# Substitutions in a nanobody designed against a Vibrio acyl-CoA synthetase

The target was an acyl-CoA synthetase from Vibrio, possibly a single domain of it.

Target sequence: MKALITILCMFFAFTATAGERMVQNNKKLYSDTFASKEEAINAGFNMYDSLASANDNQLRWKLNPTGQSVVGHSMNVESAQVRVEEVPVSRGTVEYRAIVDVDFNYRVNEDGR

Starting nanobody, numbered sequentially along the chain, as is the target: QVQLVESGGGLVQAGDSLRLSCAASGRTFSLNHMAWFRQAPGKEREFVAAISWFKSLKYYADSVRGRFTISKDNAKNTVNLRMNSLKSEDTAIYYCAASEDASFRTIISPKSDFYWGQGTQVTVSS

Backbone model:
């Protein structure tokens, strides 16, 4: 079984070789809405702290680079910015939510041909 | 037990670029964040940019976002601030700061328990 798998991998190196490439991406993460701006600010910075301490699996979960074959342990957050926006939640009522704007990069395996 | 030394300040014209460096020495393994603050004459010291020590996650004040870039050189234990498209309102003494606090919220307000450098003057003439 292992010998057959090894030979198969060698044969695929003959036809076309998948390479790695760097991908730059951006995602906005949103908090729940809050009645006060201060609560939204706190939520935004808690989300920032989460990114700053996250391991690779946690980053993949949070940033979810869907439809890509991400190379293990390649997730890297570059920057995050926190801002707060007003959200109309009903007529005459405004709440606040944080937006964490995340710039990140990772490597992906490209399918060979 | 961490010492910070800034360099790279000077007199430039509006639109110019400048690069500040902050060298950290001592027990730097205990740091969680490094940041730049600035203080214009007659104003309070304000946050400019920060970088988390281990993930190199960056955060910028709105007034500098898109113009300034903070970066870290692990080999030299230095944090750099590249300042592009400088404006007269960027004139200030720029201070390097370092914090052992894991919570990022604490780095955006100047605190006496941070490690502080001596400051480097940046003057932008119009």

All structures and outcomes here were computed, so "better" and "poorer" refer to predictions and not to measured affinities.

1. With Ser103Asn/Phe104Arg in the binder's CDR3, predicted affinity fell sharply. Phe104 had rested against the target's helical Phe45 and Tyr48, its backbone hydrogen-bonded to Asp49, which Ser103 only grazed. The candidate had no reliable binding pose. A flexible, charged arginine may be a poor replacement for a ring on this aromatic surface, although the two substitutions could not be judged separately.

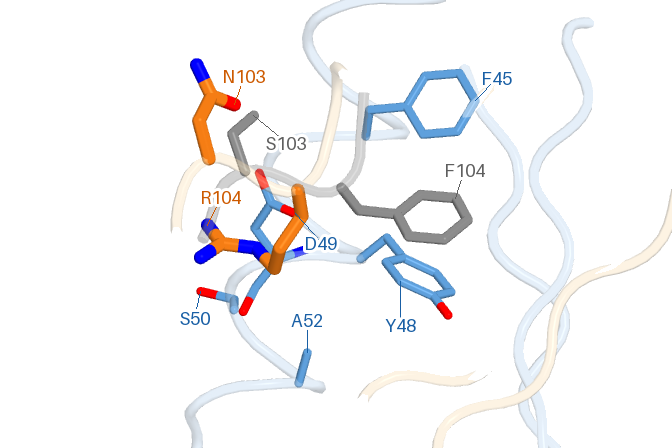
Ser103Asn/Phe104Arg is overlaid on the parent's pose near target Phe45, Tyr48 and Asp49, with old side chains gray, new ones orange and target residues blue. These views use one predicted model apiece and draw its polar contacts as dashes; the text goes by what most predictions agree on, which may be fewer bonds.

2. Lys55Leu/Ala102Arg/Phe104Asn gave a far poorer predicted binder, which could not be placed confidently on the target. In CDR2, Lys55 had lain against target Ala52 and hydrogen-bonded to the backbone of Ala54, something a leucine side chain cannot do. Asn104 removed the ring beside target Phe45 and Tyr48, and Arg102 added bulk where alanine had only brushed Asp49. Any of these could have contributed.

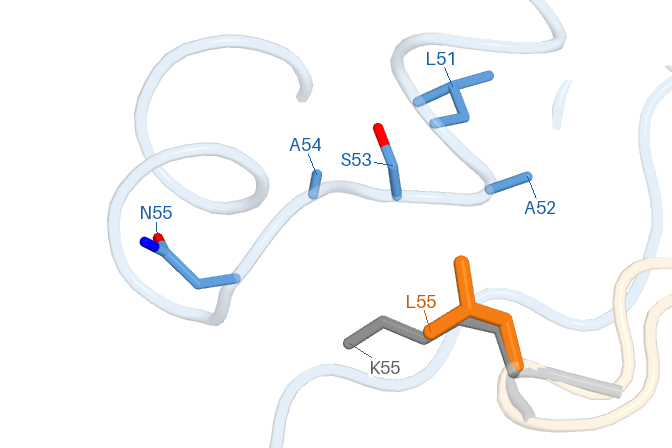
Lys55Leu is overlaid on the parent's pose beside target Ala52, Ser53 and Ala54.

3. Tyr59Trp/Phe104Arg was predicted to be very harmful. The binder's Tyr59, in CDR2, had spanned the target's helix (Phe45, Tyr48) and strand (Gln81, Val82), and hydrogen-bonded to the Val82 backbone. Tryptophan is larger and lacks the hydroxyl, but the binder also lost Phe104, so the absence of a dependable pose could not be blamed on Trp59 alone.

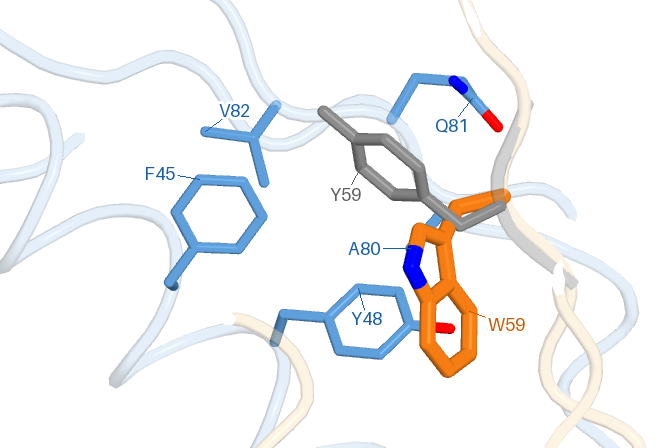
Tyr59Trp is overlaid on the parent's pose among target Phe45, Tyr48, Gln81 and Val82.

4. Predicted affinity rose with Phe29Ser/Lys55Arg. Arg55 kept the lysine's contacts with target Ala52 and the Ala54 backbone, reached further to Leu59 and Val77, and formed a salt bridge with Asp56. Elsewhere, the binder's Arg65 lost its salt bridge to target Asp101. Position 29, in CDR1, had no steady target contact before or after. Arginine's longer reach and broad charged tip were a plausible source of the gain, though it was not tested alone. This candidate became the parent sequence.

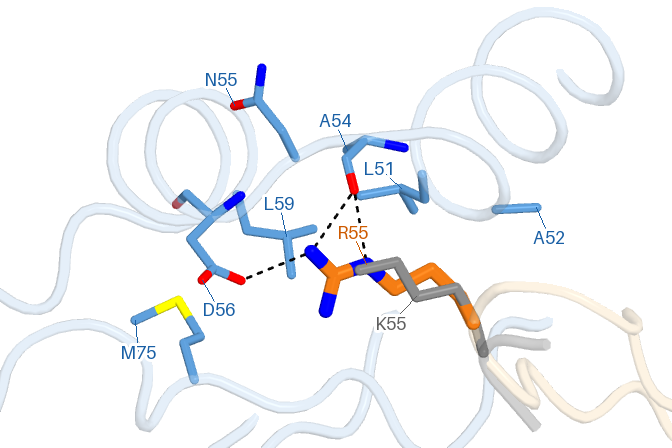
Lys55Arg is shown with target Ala52, Ala54, Asp56 and Leu59.

5. Arg55Leu/Tyr59Phe lowered predicted affinity steeply, and no trustworthy pose emerged. Both substitutions kept nonpolar bulk while removing a polar tip. Leu55 could supply neither the salt bridge to target Asp56 nor the hydrogen bond to Ala54, and Phe59 lacked the hydroxyl that presumably bonded to the backbone of target Val82. Either loss, or both, might have mattered.

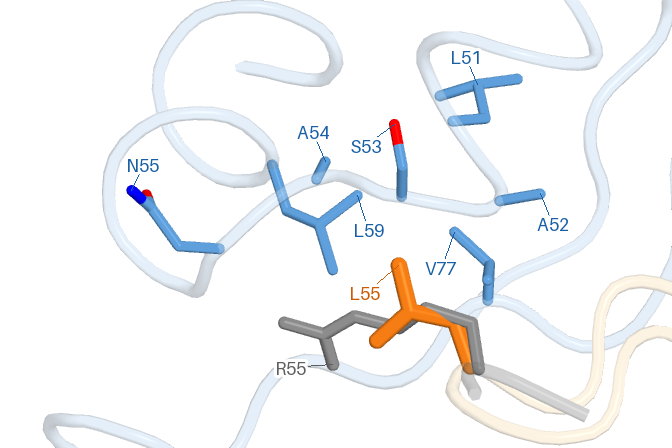
Arg55Leu is overlaid on the parent's pose near target Ala52, Ala54, Leu59 and Val77.

6. The Lys58Gly/Phe104Val candidate was a poorer predicted binder, and its pose shifted. In CDR2, Lys58 had lain along target Ser79 and paired backbone to backbone with Glu78 and Ala80. Gly58 bonded to Tyr48 instead, while Val104 sat by target Ser53, away from Phe45 and Tyr48. The binder's Ser56 gained hydrogen bonding to target Asn76 and its Tyr59 met Asp49, but its Phe54 left target Ser53 and its Arg55 left Ala52 and Ala54. The new contacts apparently did not repay the loss of the old ones.

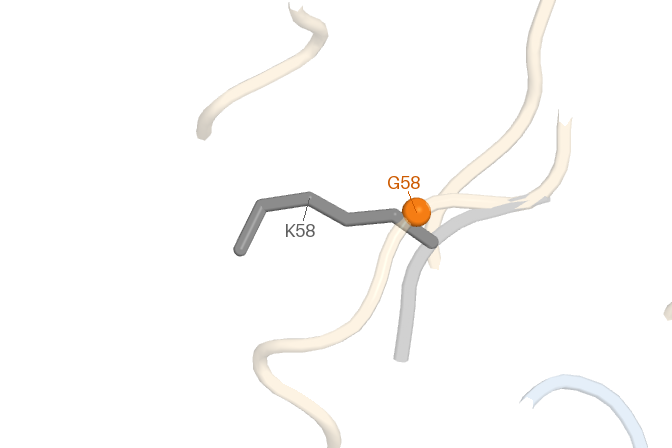
Lys58Gly is shown with the old binder laid onto the new pose, and no target residue is near enough to be drawn.

7. Leu57Asn, on its own, was predicted to be severely harmful, leaving no credible pose. The binder's Leu57, in CDR2, had nestled between Tyr48, Leu51 and Ala52 of the target's helix and Val77, Ser79 and Ala80 of its strand, with a backbone hydrogen bond to Tyr48. Asparagine is close to leucine in size, so the likely problem was polarity: an amide is costly to bury in a largely nonpolar pocket.

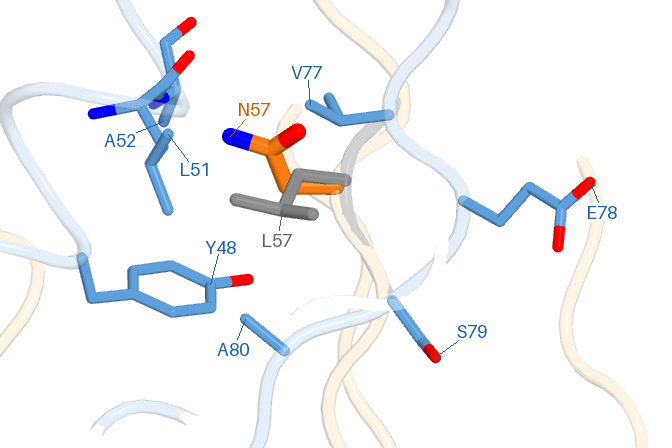
Leu57Asn is overlaid on the parent's pose among target Tyr48, Leu51, Ala52, Val77 and Ala80.

8. Ser99Thr/Ile108Val/Phe114Asn, all in CDR3, made a better predicted binder. Ile108 had touched target Phe45, whereas the shorter Val108 had no steady contact, and positions 99 and 114 made none in either form. The contacts therefore did not explain the gain, and an effect on loop shape was only a possibility. All three substitutions passed into the parent sequence.

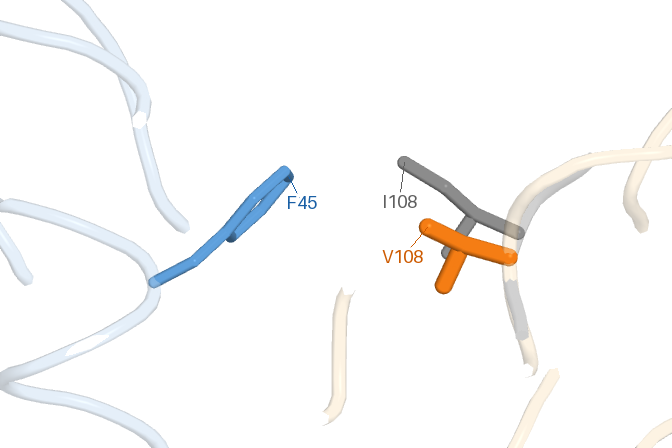
Ile108Val is shown beside target Phe45.

9. Predicted affinity dropped a long way with Ser103Gly/Phe104Arg, and the model found no convincing placement. Ser103 had only skimmed target Asp49, while Phe104 had covered Phe45 and Tyr48. Arg104 had now fared badly alongside three different companion substitutions, which pointed to the loss of the ring, although glycine might also have loosened the loop.

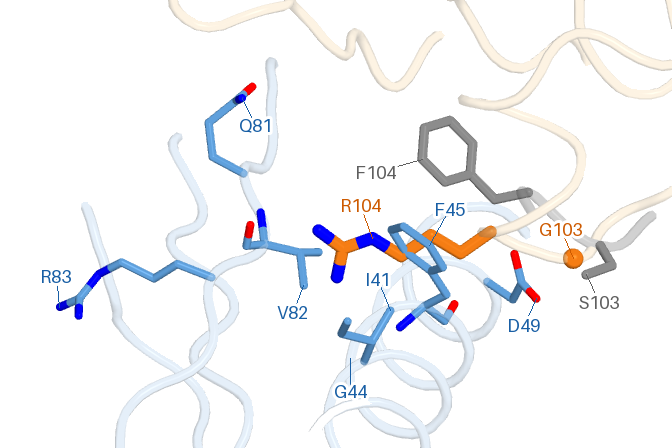
Ser103Gly/Phe104Arg is overlaid on the parent's pose near target Ile41, Phe45, Asp49 and Val82.

10. The single substitution Lys58His gave a much poorer predicted binder with an uncertain pose. Lys58 had hydrogen-bonded to target Glu78 and Ala80 through its backbone, which histidine shares, so those bonds did not explain the result. A slender, flexible side chain may have suited the contact with target Ser79 better than a ring, or the positive charge may have mattered.

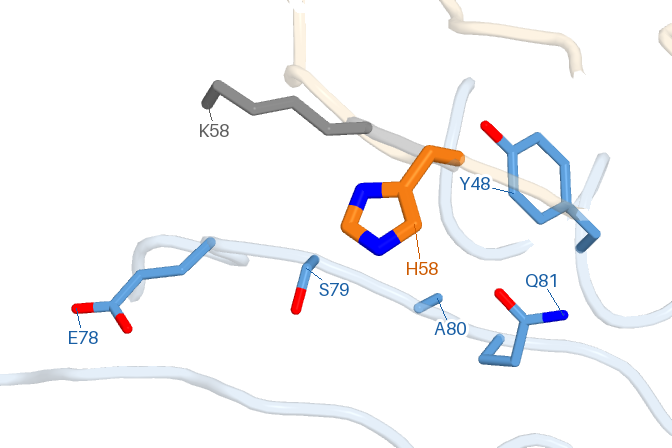
Lys58His is shown beside target Glu78, Ser79 and Ala80.

11. Tyr59Leu was predicted to do great harm, and no well-defined complex resulted. In the parent sequence, Tyr59 had contacted target Tyr48, Ala80, Gln81 and Val82 and hydrogen-bonded to the Val82 backbone. Leucine is shorter and has neither ring nor hydroxyl, so hydrophobicity alone appeared insufficient here.

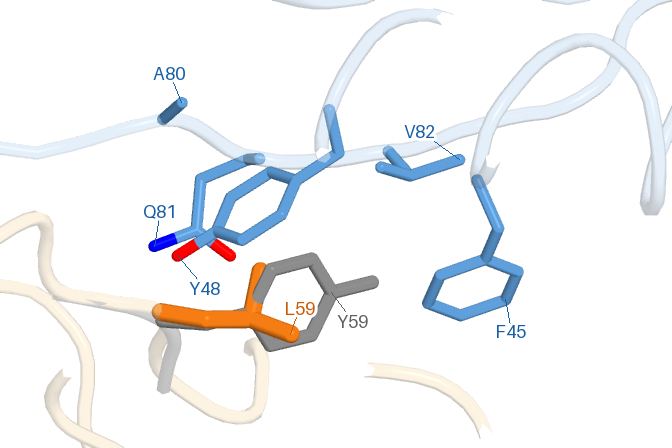
Tyr59Leu is shown with target Phe45, Tyr48, Ala80, Gln81 and Val82.

12. With Arg55Val, predicted affinity fell heavily and the binder had no settled position. Arg55 had combined contacts to target Ala52, Leu59 and Val77 with polar bonds to Ala54 and Asp56. Valine offers neither the reach nor the charge. Because it was the only substitution, this candidate showed that the prediction depended on position 55 itself.

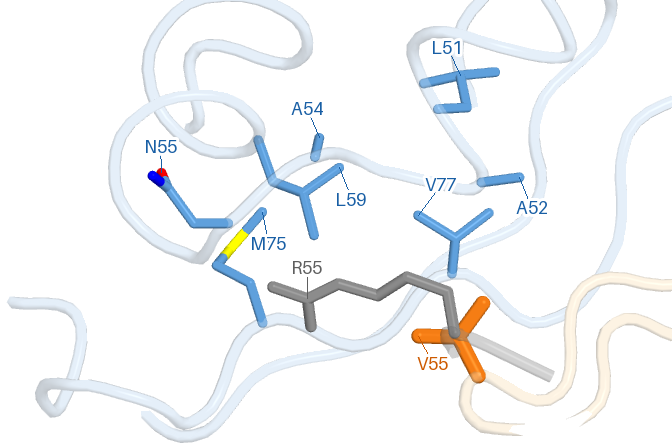
Arg55Val is shown with target Ala52, Ala54, Leu59 and Val77.

13. Phe54Pro, in CDR2, was predicted to be helpful. Proline kept the phenylalanine's contact with target Ser53, and the other changes appeared nearby: the binder's Ser52 now touched and hydrogen-bonded to target Tyr48, and Arg55 gained a backbone-to-backbone hydrogen bond with target Ala52. Proline restricts the backbone, so it may have held the loop in a shape that fitted the helix more closely. It was carried forward in the parent sequence.

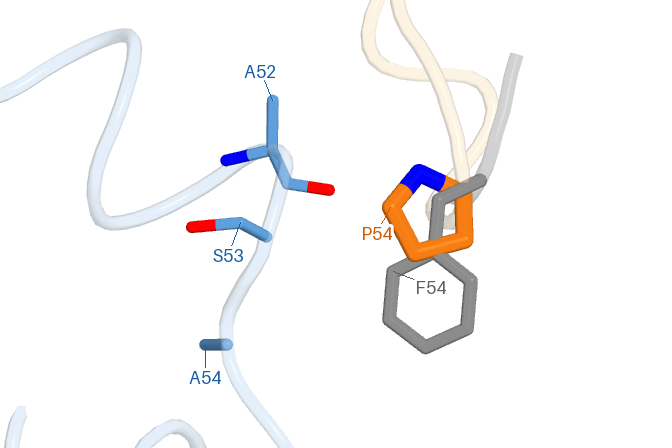
Phe54Pro is shown beside target Ala52, Ser53 and Ala54.

14. Arg55Ile/Ala102Phe produced a far poorer predicted binder, without a reliable pose. Isoleucine could not reproduce arginine's side-chain bonds to target Ala54 and Asp56, and the result agreed with those for leucine and valine there. Phe102 also introduced a large ring where alanine had lightly touched target Asp49, and its share in the loss was unknown.

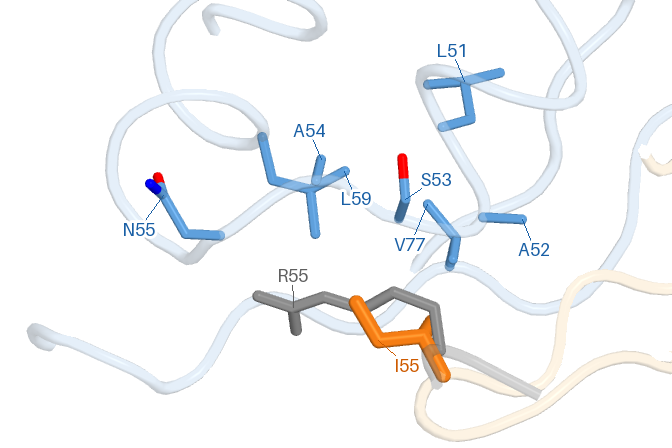
Arg55Ile is overlaid on the parent's pose near target Ala52, Ala54, Leu59 and Val77.

15. Tyr59Val sent predicted affinity far down, with no confidence left in the pose. Tyr59 had stretched from target Phe45 and Tyr48 to Ala80, Gln81 and Val82. Valine was probably too short to span that space and had no group to bond to the Val82 backbone. Tryptophan, phenylalanine and leucine also lack the hydroxyl, although only leucine and valine were tested alone.

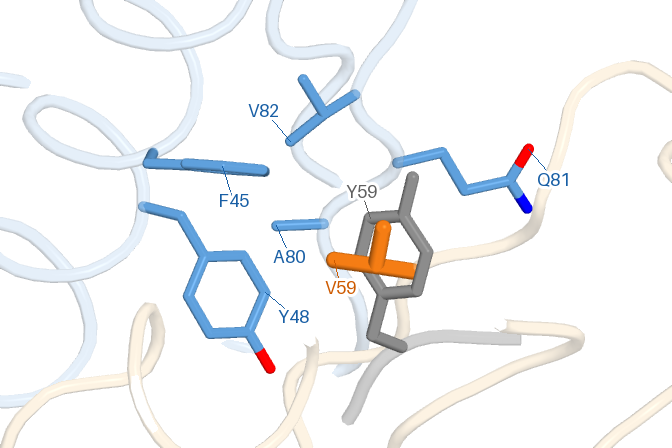
Tyr59Val is shown with target Phe45, Tyr48, Ala80, Gln81 and Val82.

16. Phe104Trp was predicted to be highly harmful and yielded no dependable complex. Phe104 had fitted against target Phe45 and Tyr48 with its backbone bonded to Asp49. Tryptophan is also aromatic, but its larger ring system may not have fitted without displacing that backbone. Together with the arginine, asparagine and valine candidates, this suggested that both shape and nonpolar character mattered here.

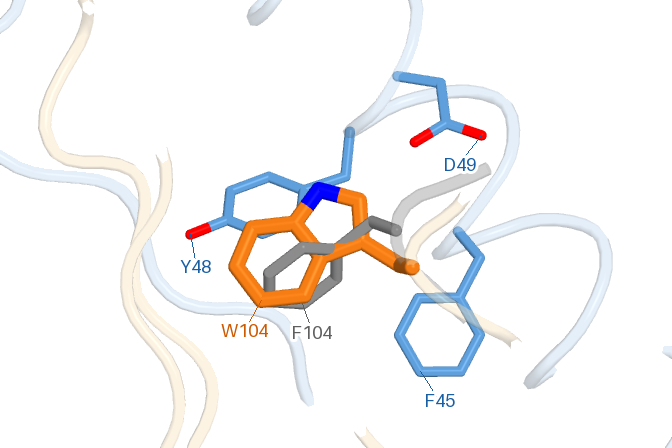
Phe104Trp is shown with target Phe45, Tyr48 and Asp49.

The best design was candidate 13, carrying Phe29Ser/Phe54Pro/Lys55Arg/Ser99Thr/Ile108Val/Phe114Asn. It was a far better predicted binder than the starting nanobody, with a confidently modelled interface.

Final sequence: QVQLVESGGGLVQAGDSLRLSCAASGRTSSLNHMAWFRQAPGKEREFVAAISWPRSLKYYADSVRGRFTISKDNAKNTVNLRMNSLKSEDTAIYYCAATEDASFRTIVSPKSDNYWGQGTQVTVSS

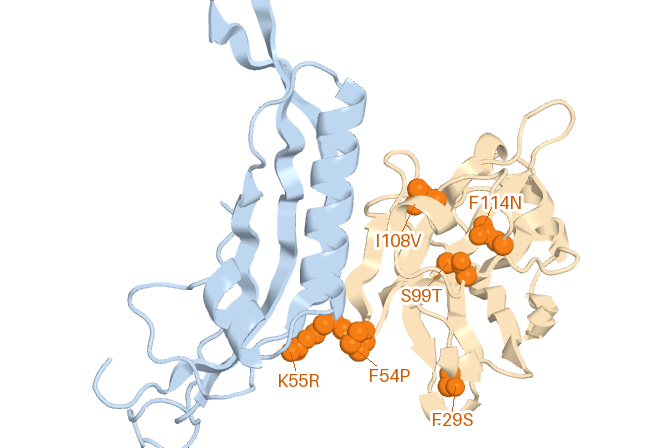
The whole final complex is shown with the target pale blue, the binder pale orange and the side chains that differ from the start as orange spheres.

The predictions favored a binder whose CDR2 bridged the target's helix, around Phe45 to Ala52, and its strand from Val77 to Val82. Binder position 57 called for a nonpolar side chain, leucine, in the pocket between them. Position 58 did best as lysine, its backbone paired with the strand, and position 59 as tyrosine, with both ring and hydroxyl. Position 55 called for a long, positive side chain, with arginine reaching target Asp56, and proline was preferred to phenylalanine at 54.

In CDR3, the predictions favored phenylalanine at 104, against target Phe45 and Tyr48. The binder's Arg105 and Val108 also touched Phe45 in the final model, and Arg105 hydrogen-bonded to target Asn42, while framework Tyr60 and Arg65 met target Gln81. Positions 60, 65 and 105 were never varied.

The substitutions to avoid, by these predictions, were aliphatic residues at 55, a polar amide at 57, histidine at 58, smaller aliphatic residues at 59 and tryptophan at 104. Glycine at 58, other aromatics at 59, and smaller or charged residues at 104 also fared poorly, though only in combination with other changes.